A minibinder against a bacterial tyrosine phosphatase domain

The surface covered by this binder runs along a strand of the target, a bacterial protein with a tyrosine-specific phosphatase domain, and extends onto nearby helices and loops. The 74-residue minibinder pairs its first strand with the target's, setting its helix on one side and its later strands on the other. All structures and effects on binding described here come from computation, not experiment.

Target sequence: MPGADVDAWLAKVKATGIRSIICLLADDQLHLYDDLPGGLLSYYRAAGFIVEHVPARDHQHPPLTQKHLDEIWRAYQSFPKPVLVHCSAGIDRTGRAIDHIRRQLGVTS

Starting binder: RRRLRRLLRALLDMLDADPDDEGASLAVAFAGESVPPEAFPGESTEVAETPSGRRVTVTFSEVDDQLFATLRVR

Co-folded model of the target and the binder:
């Protein structure tokens, strides 16, 4: 997740060539950014990113539900690449999302 | 390869911005033309270090023409 300097973080994301963001932060984590105009997700969109928010609480078992996985797969399929998937601390939500995408690609050929 | 190393450094910098020093992660999925030329079929894993000294597990994997880079703080 971005640190205190969100502008610096987004500049790095843009310099990497990323076009799209799938954000897995739960709503309570997003409130850390309430000082940004319209919140974090609107700030991403204003910077020119295509954004999908799939809020998933950290420290859950399983780390992502089937509903989360379906939403992530749908966004991945439609989003311009490269796509950033990010979370923060907890049981590896991002890793589970990537495993699901890879599995779907393996059956969608 | 210089292009892959530059990419990895950028991803490590992005991850290092996370205020949480445990379990932070991010991943990037690339289109085929964006895939680093040294990518191998299957999966490779290495350990890297962020500028602030965090130990990170880096996994590169490929399915079809899509490359995935996943970074997770150890």
């Amino acid at each position: 997740m971005p640190g205190a300097d969100v502008d610096a973080w987004l500049a790095k994301v843009k310099a990497t060539g990323i076009r799209s963001i799938i954000c897995l932060l739960a709503d309570d984590q997003l409130h850390l950014y309430d000082d940004l105009p319209g919140g974090l997700l609107s700030y991403y969109r204003a910077a020119g990113f295509i954004v999908e928010h799939v809020p998933a609480r950290d420290h859950q078992h399983p780390p992502l539900t089937q509903k989360h996985l379906d939403e992530i797969w749908r966004a991945y399929q439609s989003f311009p690449k490269p796509v950033l998937v990010h979370c923060s601390a907890g049981i590896d939500r991002t890793g589970r999302a990537i495993d699901h995408i890879r599995r779907q690609l393996g059956v969608t050929s | 390869r210089r292009r892959l190393r530059r990419l990895l450094r950028a991803l490590l910098d992005m991850l290092d911005a996370d205020p949480d020093d445990e379990g932070a992660s991010l991943a990037v999925a690339f289109a085929g033309e964006s895939v680093p030329p040294e990518a191998f079929p299957g999966e490779s894993t290495e350990v890297a270090e962020t500028p602030s000294g965090r130990r990170v597990t880096v996994t590169f994997s490929e399915v079809d023409d899509q490359l995935f880079a996943t970074l997770r703080v150890r």

Every replacement is made in the binder, and each variant is compared with the working design, the best one so far.

The first variant combines M14L, S25F, Q66Y and R72H, and predicted affinity decreases sharply. In the starting binder, helix residue M14 lies against target K12, V13 and L84, while strand residues S25, Q66 and R72 hydrogen-bond to D92 and T94, hydrogen-bond to Y76, and touch D92, respectively. The variant cannot be placed reliably, so its contacts offer no explanation, and the starting design stays.

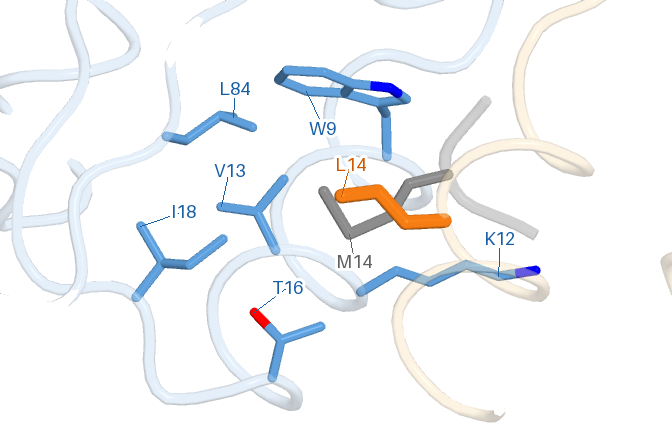
M14L near target W9, K12, V13 and L84, with the old side chain gray, the new one orange and target residues blue. In every panel, a dashed line is a polar contact in that particular model; the discussion ignores those that don't recur across predictions.

Q66V, in the fourth strand, is predicted to improve binding. Glutamine hydrogen-bonds to target Y76 and rests on L105, whereas valine keeps only the leucine contact. A small nonpolar side chain that favors strands may suit this spot better than a flexible amide. This variant becomes the working design.

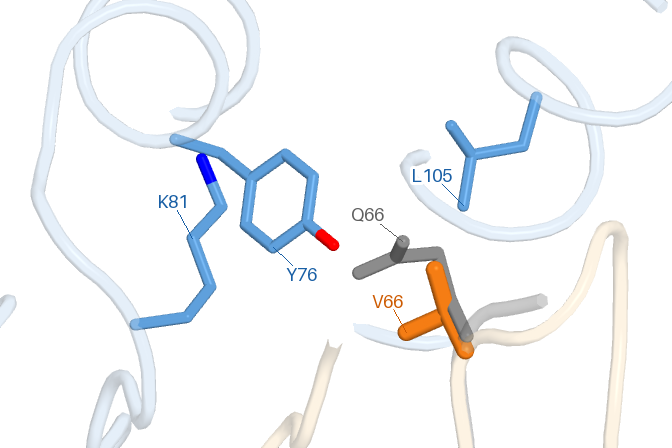
Q66V with target Y76, K81 and L105.

With L26K, F30I and D64Q, the binder is far less likely to bind, by the model. In the first strand, position 26 gives up its packing on target L84 and H86, and position 30 loosens its hold on P82. Loop residue 64 still hydrogen-bonds to target S109. The binder shifts, plausibly because a charged lysine fits poorly against leucine, though the replacements are not separated. None is kept.

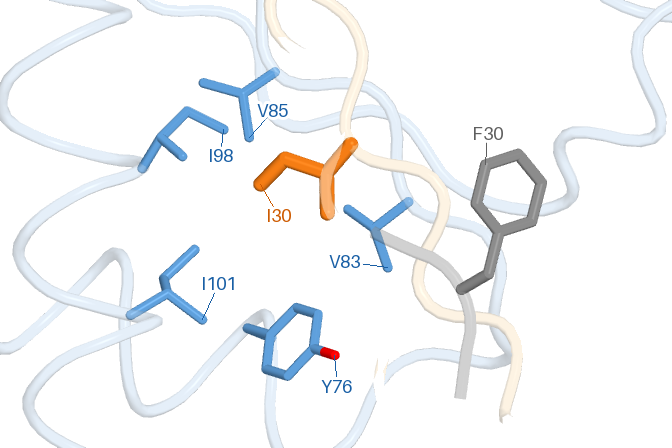
F30I near target Y76, V83 and V85, with the old binder overlaid on the new pose.

The loop replacements D18A, D20F and S34Q make the modelled interaction stronger. Binder residue 18 trades contacts with target M1 for packing on W9. D20 has no consistent partner in the working design, but F20 settles among target W9, L25, Y33, L40 and H86, a largely hydrophobic pocket well suited to an aromatic ring. Binder Q34 adds a hydrogen bond to the backbone of target K81. Filling the pocket is an attractive explanation, although the gain belongs to the set, and all three are carried forward.

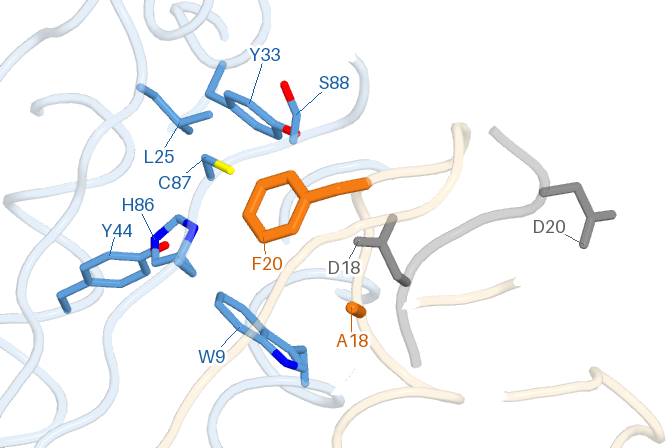
D20F and D18A with target W9, L25, Y33 and H86, the old binder overlaid on the new pose.

L26I, A31S, P41R and L67V leave predicted affinity about the same. Isoleucine covers target L84 and H86 as leucine does, serine only grazes target K81, and binder positions 41 and 67 make no lasting contact before or after. The working design is unchanged.

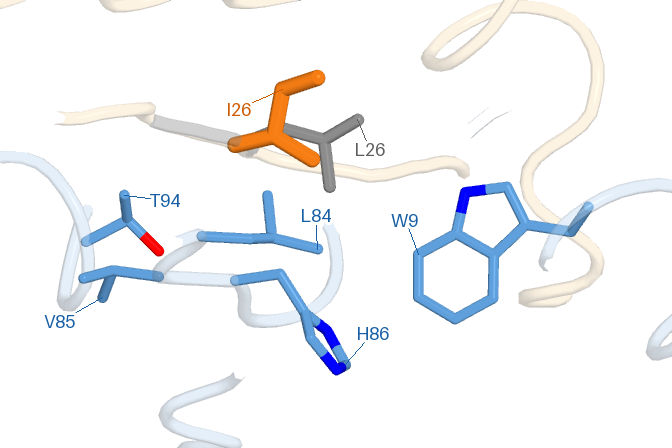
L26I beside target W9, L84 and H86.

Together, M14F, A18L, P19R and F20W are predicted to destabilize the complex greatly. Binder F14 loses the contact with target K12, and R19 leaves target W9 for a salt bridge with D35. Binder L18 now reaches target Y33 and L40, while W20 moves toward C87 and S88, away from W9, L25 and L40. The larger residues may compete for a pocket that phenylalanine fills alone. The variant is dropped.

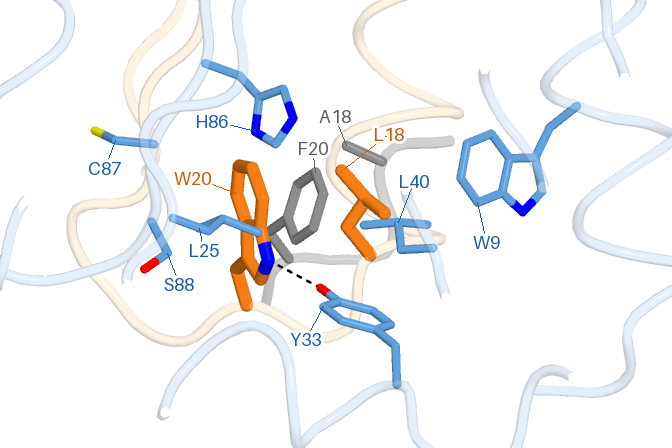
F20W and A18L among target W9, Y33, L40, H86 and S88.

E22D has essentially no effect on predicted binding. Either acid in this binder loop merely brushes the target around A89, so shortening the side chain probably matters little. It is not adopted here.

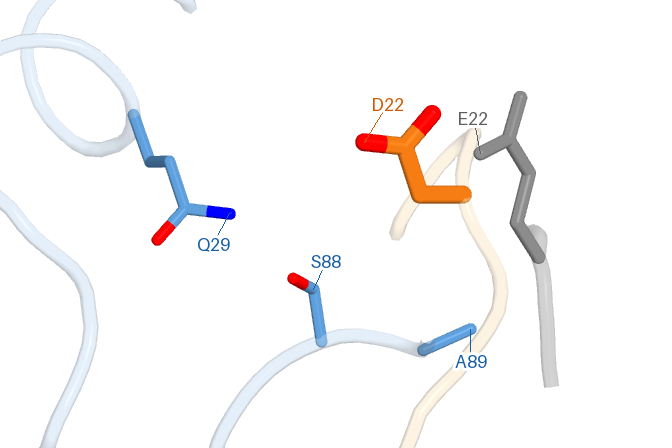
E22D near target Q29, S88 and A89.

V63I, in the third strand, also leaves the modelled interaction much as it was. Valine touches target R102 and L105, and isoleucine only L105. Either branched side chain appears adequate, and valine stays.

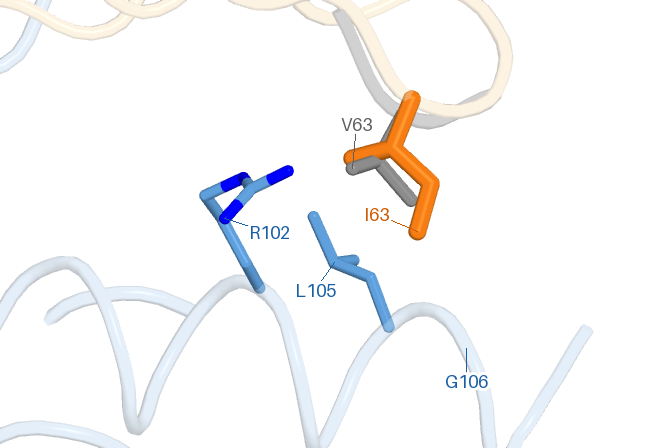
V63I with target R102, L105 and G106.

When E22D is combined with L26F, E62S and A69I, predicted affinity increases. Binder F26 covers target L84 and H86 as leucine did, perhaps more fully with its broad ring. D22 and S62 scarcely reach the target, and I69 has no steady partner there. Elsewhere, binder L11 gains contact with target T16, and binder D13 forms a salt bridge with K12. E22D was neutral alone, which points toward the other replacements without singling one out. All four enter the working design.

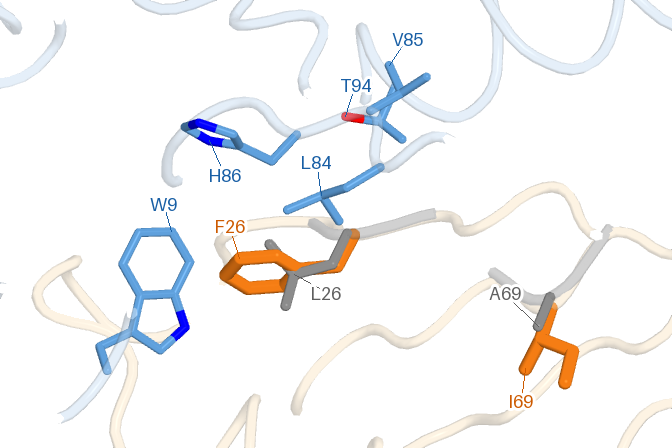
L26F and A69I, with target W9, L84 and H86.

The set F20Y, S61V and R72K is predicted to impair binding. Binder Y20 stays in the pocket and adds a hydrogen bond to target Y44, and V61 still rests on target R102. Binder R72, however, has a salt bridge with target D92 and a hydrogen bond to the G90 backbone, and lysine keeps neither. Arginine's branched tip can serve both partners, so its loss may account for the decline. The set is not retained.

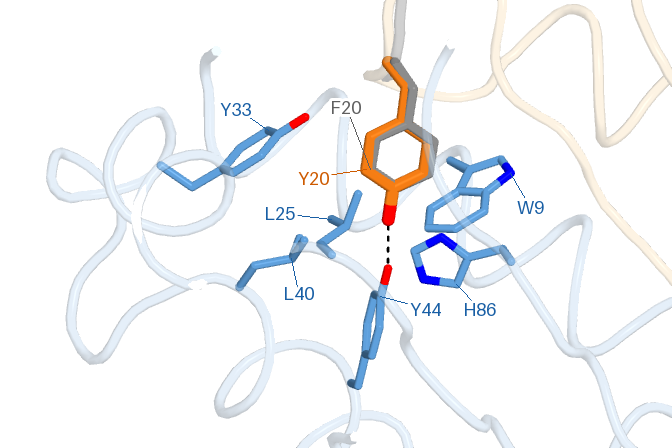
F20Y with target W9, Y33, L40, Y44 and H86.

With F20L, F26P and A27F, the modelled interaction gets much weaker. Binder L20 no longer holds the pocket, P26 leaves target L84 and H86, and position 27 loses its backbone pairing with V85 and its packing on I98. The binder shifts, and its S25 unpairs from target C87. Proline can distort a strand, and phenylalanine may not fit where alanine did, so several causes are possible. The working design stands.

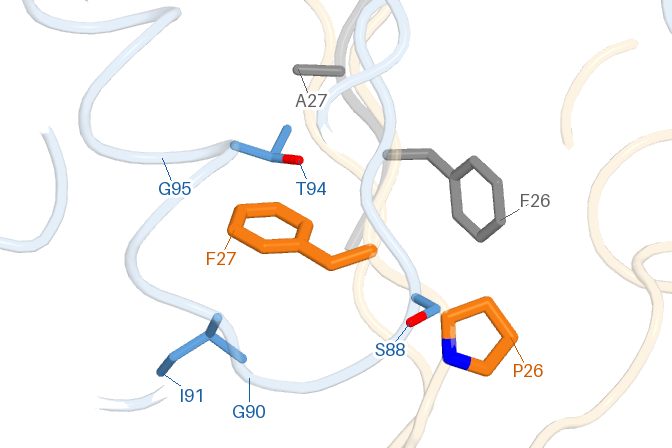
A27F and F26P near target S88, G90 and T94, with the old binder overlaid on the new pose.

A24S, Q34V, S61Y and V66L make the binder less likely to bind, by the model. Binder S24 sits more loosely against target S88, and V34 gives up glutamine's contacts with K81 and P82, including a hydrogen bond that valine's side chain cannot make. Binder Y61 adds contact with target I98 and L66 keeps L105, but this apparently does not compensate. These replacements are discarded.

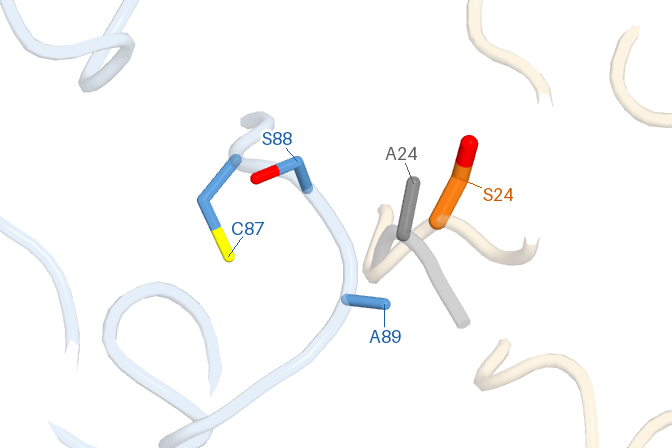
A24S beside target C87, S88 and A89.

L11Y alone is predicted to impair binding severely. Tyrosine touches target T16 as leucine does, but binder M14, on the same helix, loses its packing on K12 and T16. The bulkier ring may unseat the helix, although the contacts hardly explain so large an effect. Leucine remains.

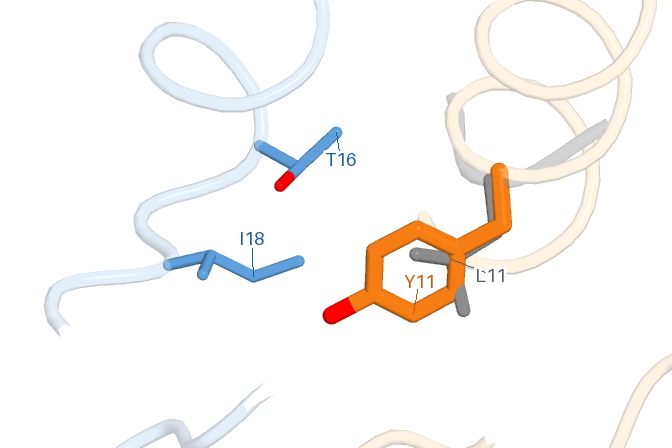
L11Y with target T16 and I18.

For L11A, F20Y and V28A, predicted affinity decreases steeply. The alanines pull back from target T16 and I18, respectively, and binder D13 loses its salt bridge with K12. Binder Y20 again hydrogen-bonds to target Y44 but leaves L40. Lost hydrophobic packing between helix, strand and target is a plausible cause, and the variant is set aside.

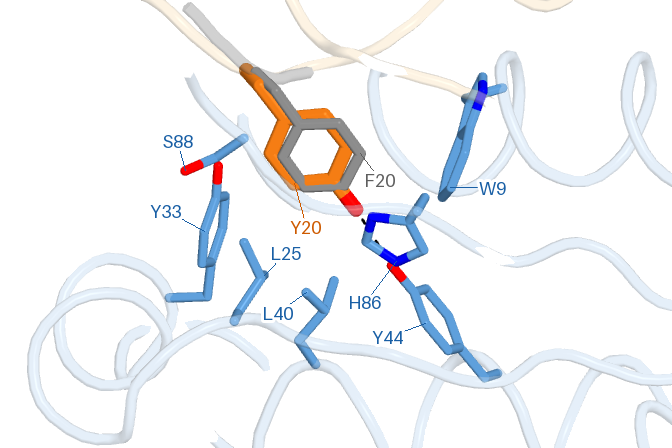
F20Y among target W9, Y33, Y44, H86 and S88.

A17F, A18G and F26Y produce no appreciable change in predicted binding. At the end of the binder helix, F17 adds target A8 to its contacts with W9 and K12, while G18 largely lets go of W9. Binder Y26 covers target L84 and H86 like phenylalanine. The changes may be individually mild or may cancel, and none is carried forward.

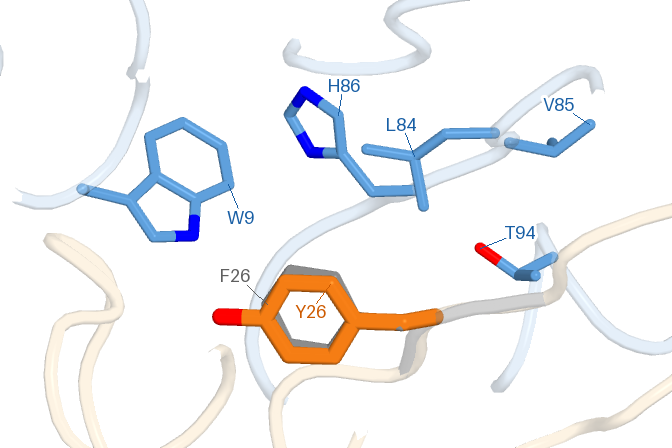
F26Y beside target W9, L84 and H86.

The variant with A10T, D13Q, A24G and V28S is predicted to destabilize the complex substantially. Binder T10 gains packing on target A15 and T16, but Q13 loses the salt bridge with K12, G24 leaves S88, and S28 leaves I18. The strand pairing slips by two residues, so that binder A27 pairs with target C87 instead of V85. Losing the hydrophobic valine may permit this slip, though it is not tested alone. The variant is not kept.

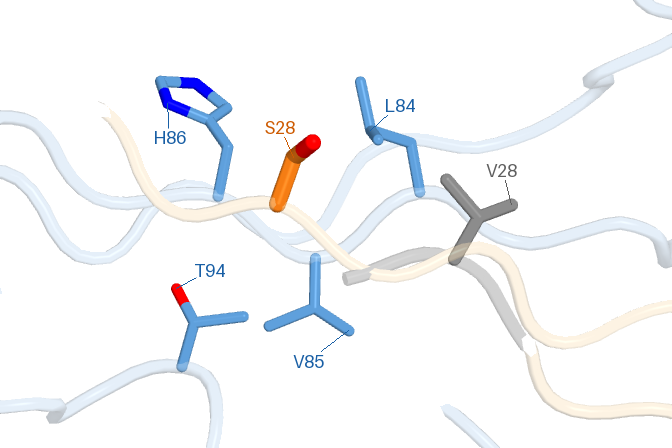
V28S near target L84, V85, H86 and T94, with the old binder overlaid on the new pose.

The best design overall carries D18A, D20F, E22D, L26F, S34Q, E62S, Q66V and A69I. Its interface is modelled with confidence, and it is predicted to bind far better than the starting design.

Final binder: RRRLRRLLRALLDMLDAAPFDDGASFAVAFAGEQVPPEAFPGESTEVAETPSGRRVTVTFSSVDDVLFITLRVR

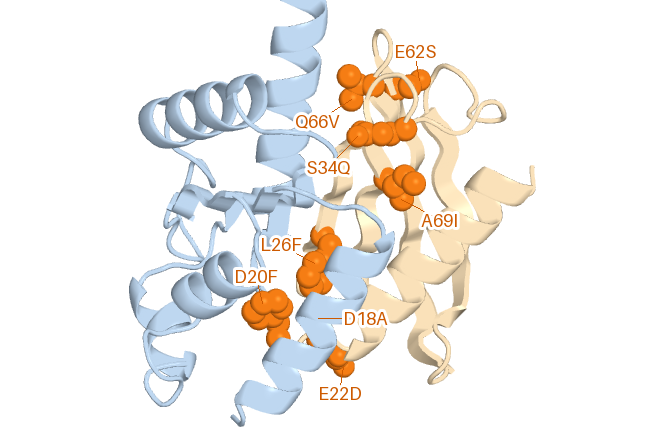
The final complex, with the target pale blue, the binder pale orange and side chains that differ from the start as orange spheres.

The predictions favor a binder whose residues 25, 27 and 29 pair with the backbone of target C87, V85 and V83. Along this strand they favor a hydrophobic or aromatic residue at 26 over target L84 and H86, alanine at 27, and valine at 28 against target I18. Around it they favor phenylalanine at 20 in the pocket of target W9, Y33, L40 and H86, leucine at 11 against T16, and compact nonpolar residues at 63 and 66 on L105. The favored polar partners are binder D13 for target K12, Q34 for the K81 backbone, and R72 for D92. Tyrosine at 11 is the clearest choice to avoid. On evidence from combined replacements only, the predictions also disfavor lysine or proline at 26, bulk at 27, a smaller residue at 28, and exchanging binder F20 or R72 even for close relatives.